Designing a nanobody against Mini-ribonuclease 3

Our target is Mini-ribonuclease 3, an RNA-cleaving enzyme from Thermotoga. The site is a mostly helical surface, with a hydrophobic patch bordered by polar and charged side chains. Every structure and binding effect we discuss comes from computation, and none from a laboratory measurement.

The target sequence: MEKLFRFEAEPEKLPPAVLAYLGDAVLELIFRSRFTGDYRMSVIHERVKEHTSKHGQAWMLENIWNLLDEREQEIVKRAMNSKAAKRHGNDPTYRKSTGFEALIGYLFLKREFDRIEELLRVVMDLESLRKKNPGGSAQE

The starting nanobody: QVQLQESGGGLVQAGGSLRLSCVASGRAVEDLMMVWFRQAPGKERKFVAAIVLERTRYAESVKGRFTISRDNAKNTVHLQMNSLKPEDTAVYYCHSQDPQVNAKYWGKGTQVTVSS

We number each chain sequentially, without an antibody scheme. The binder's M33 rests on the target's L67, V122 and L126. Nearby, binder D31 and R55 form salt bridges with target K132 and D125, while binder H95 and Q97 hydrogen-bond to target N66 and the backbone of N63. Every replacement is in the binder, and each mutant is compared with the best so far, our working design.

We begin with R57->V and P99->W, and predicted affinity rises. In CDR2, position 57 moves from target V122 to E118. In CDR3, the tryptophan keeps proline's contacts with target L129 and R130 and reaches W59 and S137. The pose shifts, giving binder K46 a salt bridge to target E70. We cannot divide the credit, and both replacements enter the working design.

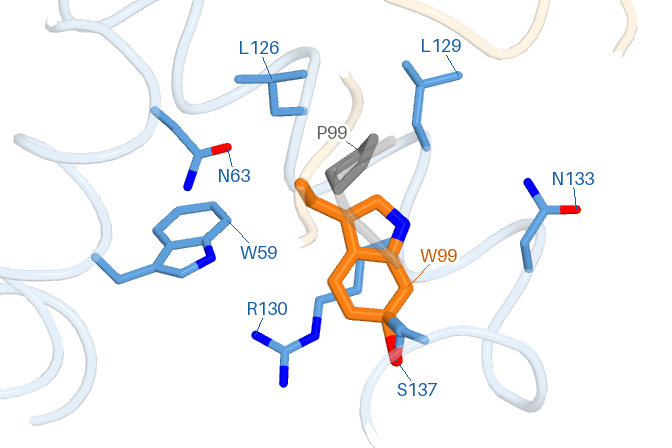
P99->W near target W59, L129 and R130, with the old side chain gray, the new one orange and the target's residues blue. These views use one predicted model apiece and draw its polar contacts as dashes; the discussion ignores those that don't recur across predictions.

For L32->I, V52->T, R55->Y and V57->L, the prediction is a large setback. Threonine and tyrosine hydrogen-bond to target D125 and R121, respectively, but the salt bridges to target D125 and E70 disappear. Neutral hydrogen bonds may be poor substitutes for those charge pairs.

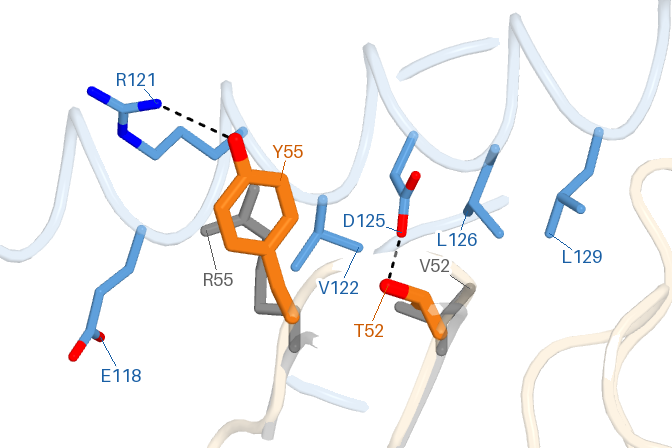
R55->Y and V52->T beside target R121 and D125.

The mutant with D31->M, A50->W, D98->N and Q100->Y shows a large predicted loss. It yields no reliable pose, so we cannot inspect its contacts. Binder A50 only grazes target L67 in the working design, and tryptophan might be too bulky there, though any of the four replacements could be responsible.

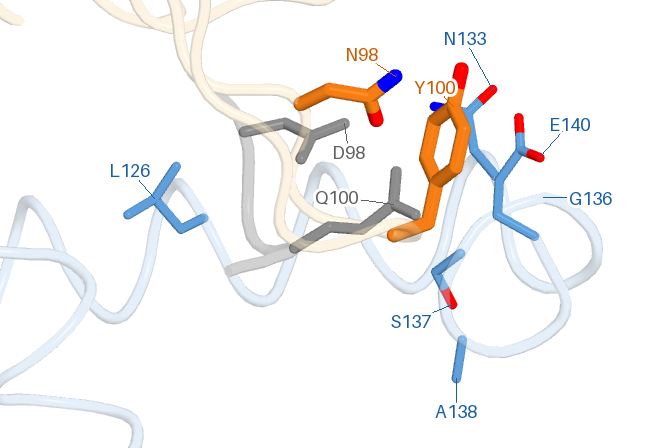
Q100->Y and D98->N laid onto the working design's pose near target L126 and S137.

Modeling suggests that with L53->I, R55->P, V57->L and V101->I, the binder loses much of its affinity. Proline still lies against target R121 and D125, but has no charge to offer the aspartate. Farther away, binder H95 and Q97 lose hydrogen bonds to target N66 and N63, so the disturbance appears to spread across the interface.

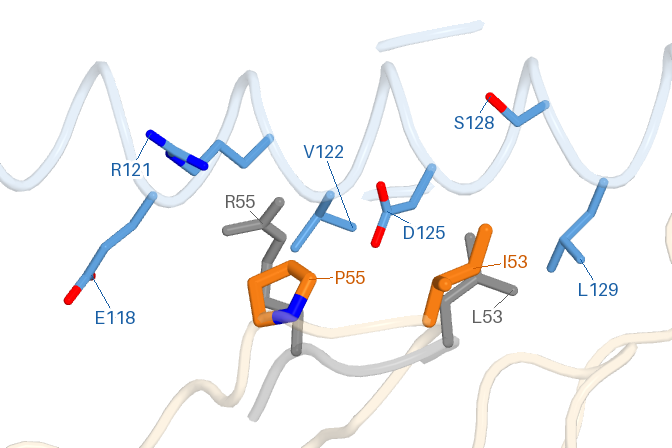
R55->P and L53->I beside target R121, D125 and L129.

Against the working design, R55->I and V57->S are predicted to make a far poorer binder. The old residues pair with target D125 and touch E118, while the new ones cannot be placed with confidence. Removing the arginine is again a plausible cause.

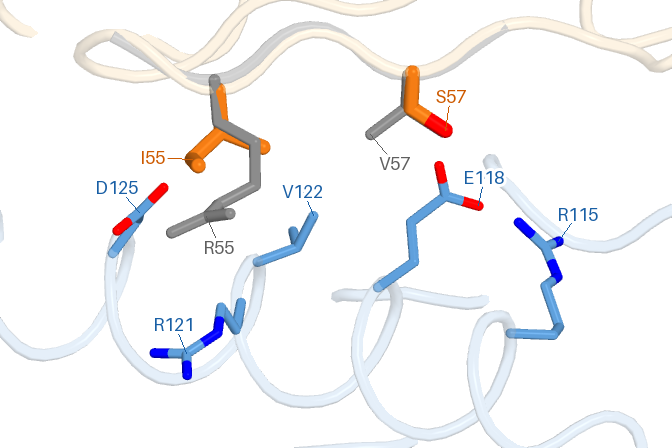
R55->I and V57->S laid onto the working design's pose near target E118 and D125.

The thing to know about E30->D, L32->N, Q97->L and W99->R is that they greatly weaken the predicted interaction. The CDR1 positions remain at the fringe of target L129, and position 99 trades its broad packing for target N63. Leucine cannot reproduce glutamine's side-chain hydrogen bonds to target N63 and N66, which probably contributes.

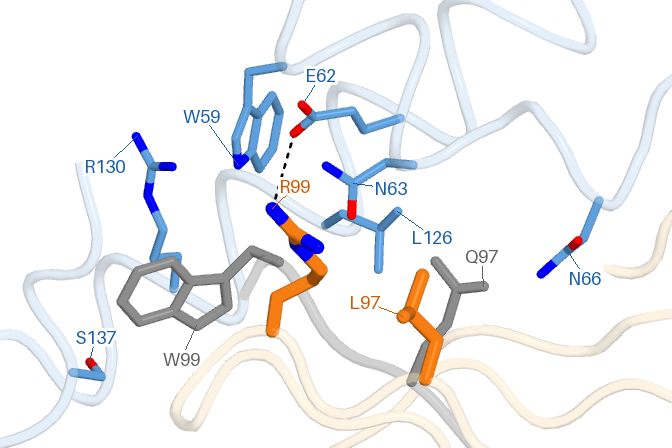
W99->R and Q97->L near target W59, N63 and N66.

With V52->I and N102->D, predicted affinity holds about steady. The larger isoleucine extends from target D125 to L126 and L129, while binder R55 slips off target V122. Position 102 has no stable partner before or after. The added packing brings no evident benefit, and we keep neither replacement.

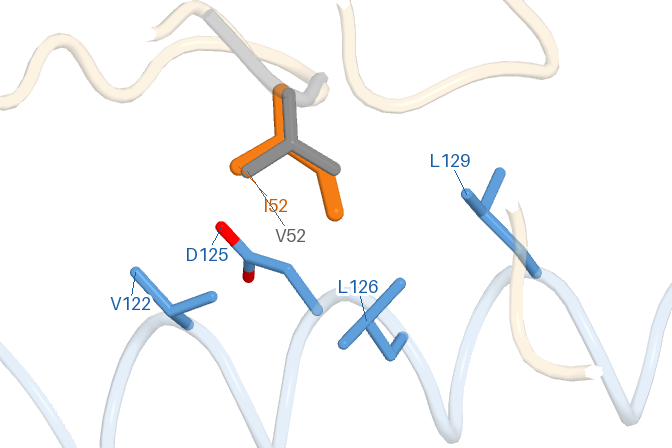
V52->I against target D125, L126 and L129.

L53->M with R55->G amounts to a severe predicted setback. Methionine preserves leucine's contacts and adds target S128, but glycine gives up the salt bridge to D125. Bonds to target N63 and N66 also go. The missing arginine looks the likelier cause, perhaps compounded by a more flexible loop.

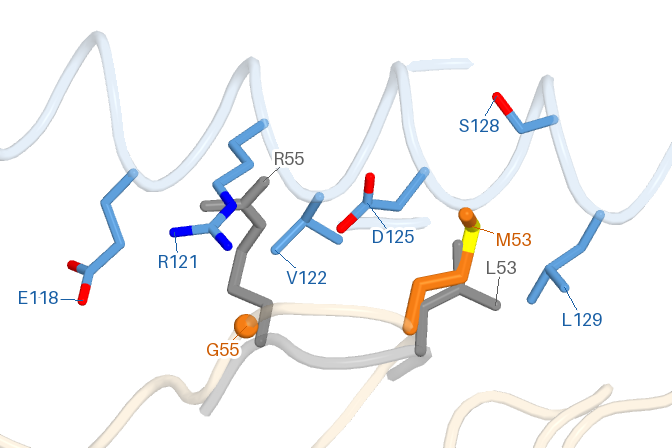
L53->M and R55->G near target D125, S128 and L129.

M33->G and T56->H give a large loss in predicted affinity. Position 56 only brushes target E118 either way. Glycine, however, vacates the patch of target L67, V122 and L126, the pose shifts, and binder Q97 loses its hydrogen bonds. We can infer that methionine's nonpolar side chain helps seat the binder.

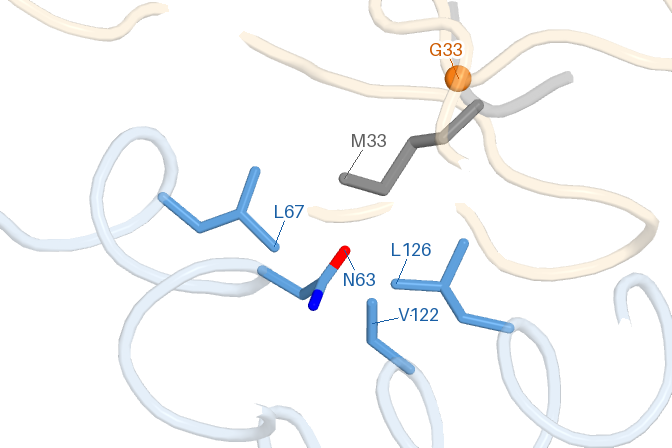
M33->G over target L67, V122 and L126.

Modeling suggests that D31->Y and L53->I cost the binder affinity. Isoleucine touches target D125 and L129 just as leucine does, while tyrosine exchanges the salt bridge with target K132 for contact with N133. These contacts do not settle which replacement is at fault.

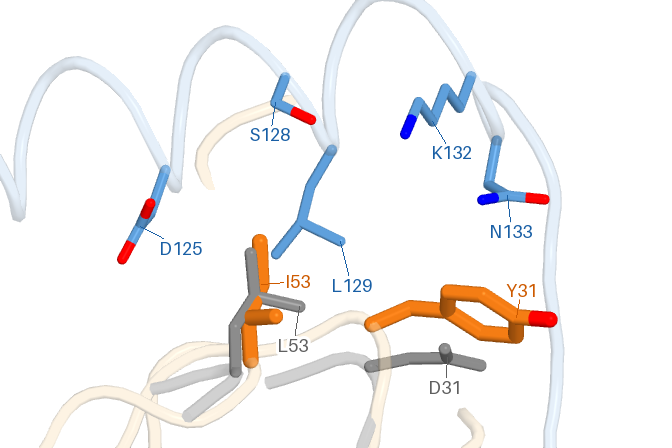
L53->I and D31->Y near target L129, K132 and N133.

D31->K, L32->V, Q100->L and V101->K are predicted to leave a much poorer binder. It adopts a different pose, with position 100 moving from target G136 and S137 to R34, E117 and R121. Putting lysine where aspartate faces target K132 could cause repulsion, though this mutant does not isolate that effect.

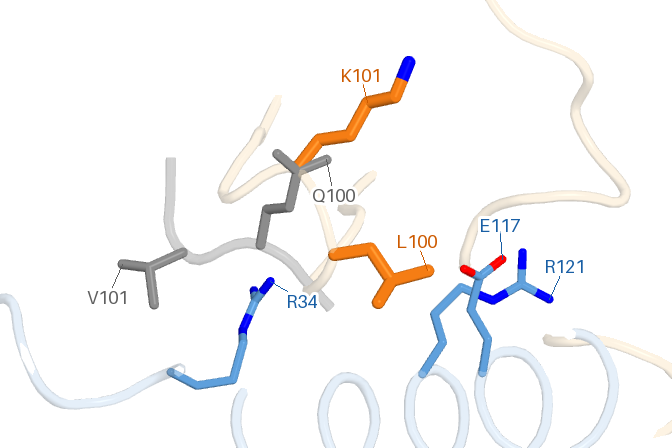
Q100->L and V101->K near target R34, E117 and R121, with the old binder laid onto the new pose.

Together, D31->M, W99->Y, V101->I and K104->F weaken the modeled interaction. Methionine lies against target L129 and K132, tyrosine settles on N63 and L126 without reaching W59, and the other two find no stable partner. Binder H95 and Q97 lose their hydrogen bonds, which may outweigh the new ones made by binder Q100.

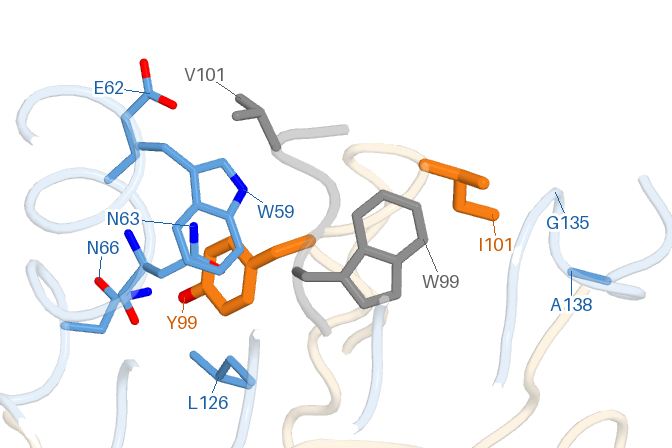
W99->Y and V101->I near target W59, E62 and N63.

With L32->D, V57->F, Q100->Y and V101->A, predicted affinity falls sharply. The replaced residues touch target E118, G136, S137 and E62, but no dependable pose emerges for the mutant, so contacts cannot explain the result.

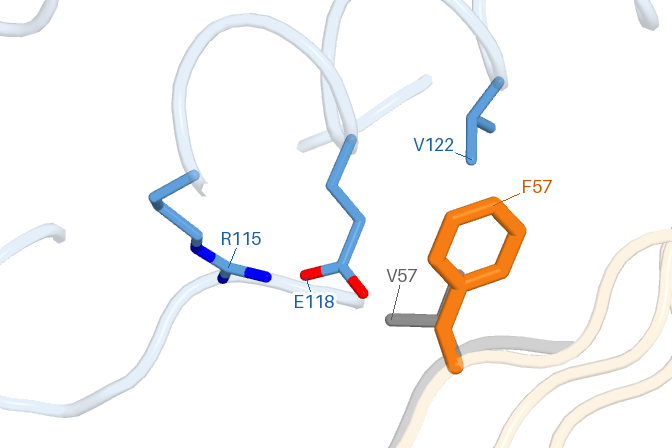
V57->F laid onto the working design's pose near target E118 and V122.

For L32->R, A50->K, V52->I and T56->E, the prediction is a large setback. This mutant too lacks a trustworthy pose. Since V52->I is tolerated in an earlier mutant, suspicion falls on the three new charges, including lysine beside the target's hydrophobic L67.

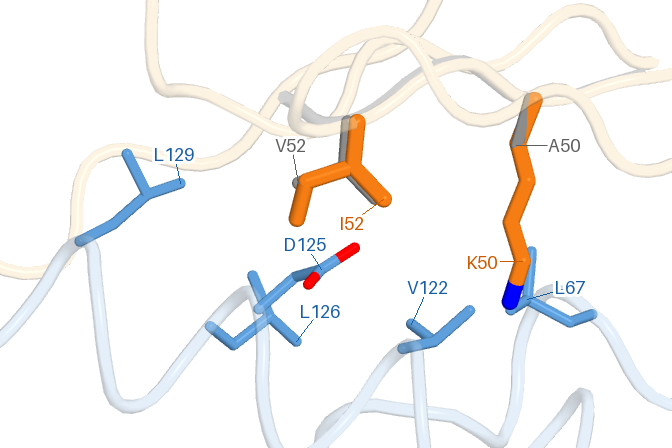
V52->I and A50->K laid onto the working design's pose near target L67 and D125.

With E30->R, D31->E, L53->E and W99->T, computed affinity stays roughly level. The salt bridge to target K132 passes from binder position 31 to 53. Threonine still touches target W59 and hydrogen-bonds to the backbone of L126 and R130. Gains and losses seem to balance, and the working design stays.

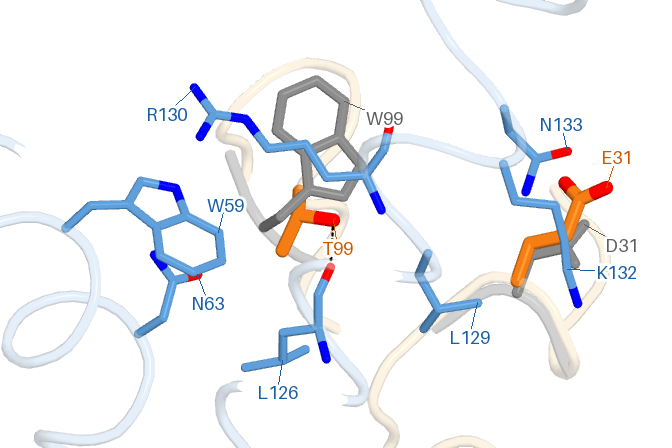
W99->T and D31->E near target W59, R130 and K132.

Modeling suggests that with D31->H and W99->S, the binder roughly retains its affinity. Histidine drops the salt bridge to target K132, while serine hydrogen-bonds to target N63 and touches L126. Apparently neither that bridge nor the large ring is indispensable. We carry neither replacement forward.

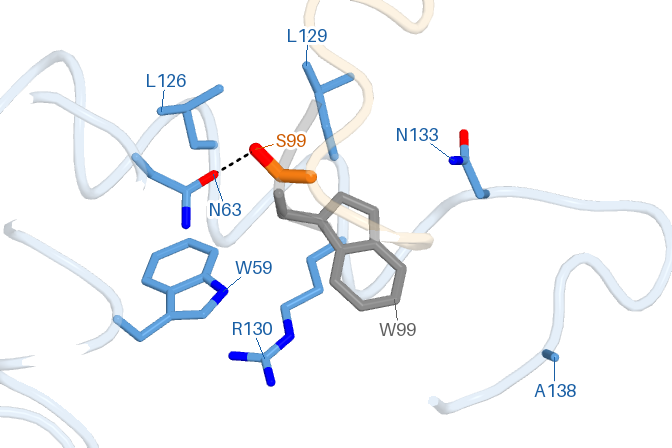
W99->S near target N63 and L126.

Against the working design, L53->Y and R55->L are predicted to make a far poorer binder. Leucine keeps arginine's packing against target R121 and V122 but cannot pair with D125, and tyrosine loses target L129. Bonds to target N66 vanish too. Packing alone seems insufficient at position 55.

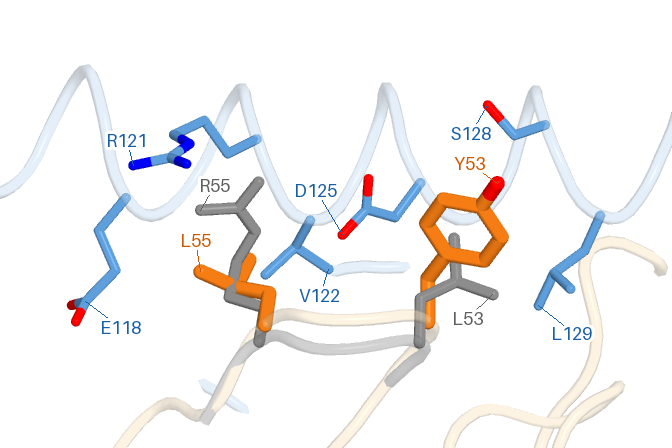
R55->L and L53->Y near target R121, D125 and L129.

The thing to know about D31->M, W99->P, N102->G and K104->Q is that they strengthen the predicted interaction. Methionine trades the salt bridge for packing against target L129 and K132, and the restored proline rests on L126 and L129. Position 102 remains without a stable partner. Where lysine only grazes target E62, glutamine hydrogen-bonds to N66. Hydrophobic packing and the added bond may both help, though none of the replacements is tested alone. We keep all four.

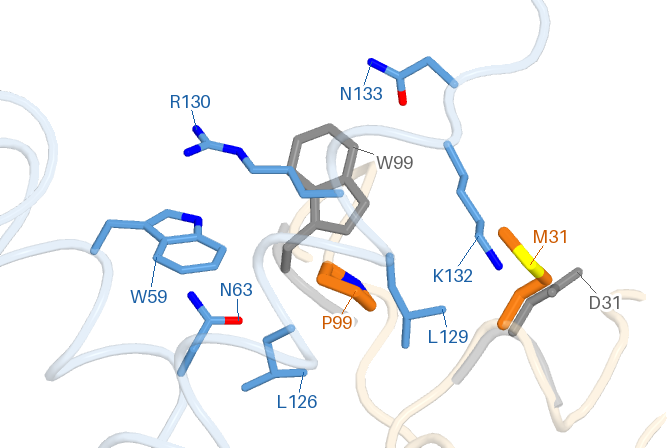
W99->P and D31->M near target L126, L129 and K132.

That last mutant is our best design, predicted to be far better than the start, from which it differs by D31->M, R57->V, N102->G and K104->Q.

Its sequence: QVQLQESGGGLVQAGGSLRLSCVASGRAVEMLMMVWFRQAPGKERKFVAAIVLERTVYAESVKGRFTISRDNAKNTVHLQMNSLKPEDTAVYYCHSQDPQVGAQYWGKGTQVTVSS

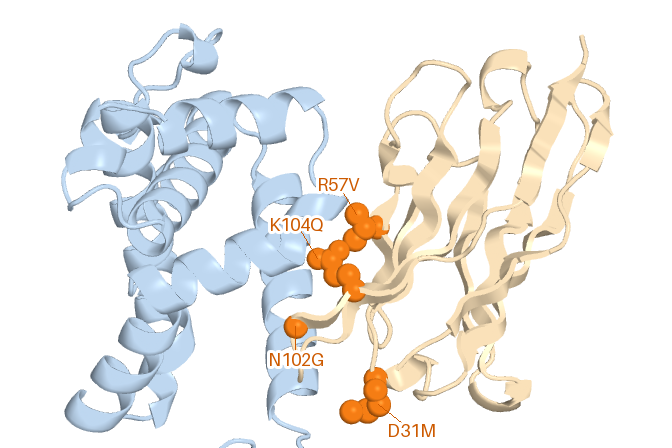
The final complex, with the target pale blue, the binder pale orange and side chains that differ from the start as orange spheres.

So what does this target want? The predictions favor nonpolar side chains over target L67, L126 and L129, supplied by binder M33 with M31, F47, V52, L53, V57 and P99. They favor arginine at binder position 55, opposite target D125: every mutant lacking it fares far worse, although each carries other replacements. They also favor polar side chains at binder positions 95, 97 and 104, bonding to target N63 and N66, and the best design keeps binder K46 paired with target E70. Binder positions 31 and 99 accept more varied chemistry. The predictions argue against stripping the side chain from binder M33, placing bulk or charge at binder position 50, breaking the bond to the backbone of target N63, or giving up the salt bridge to target D125.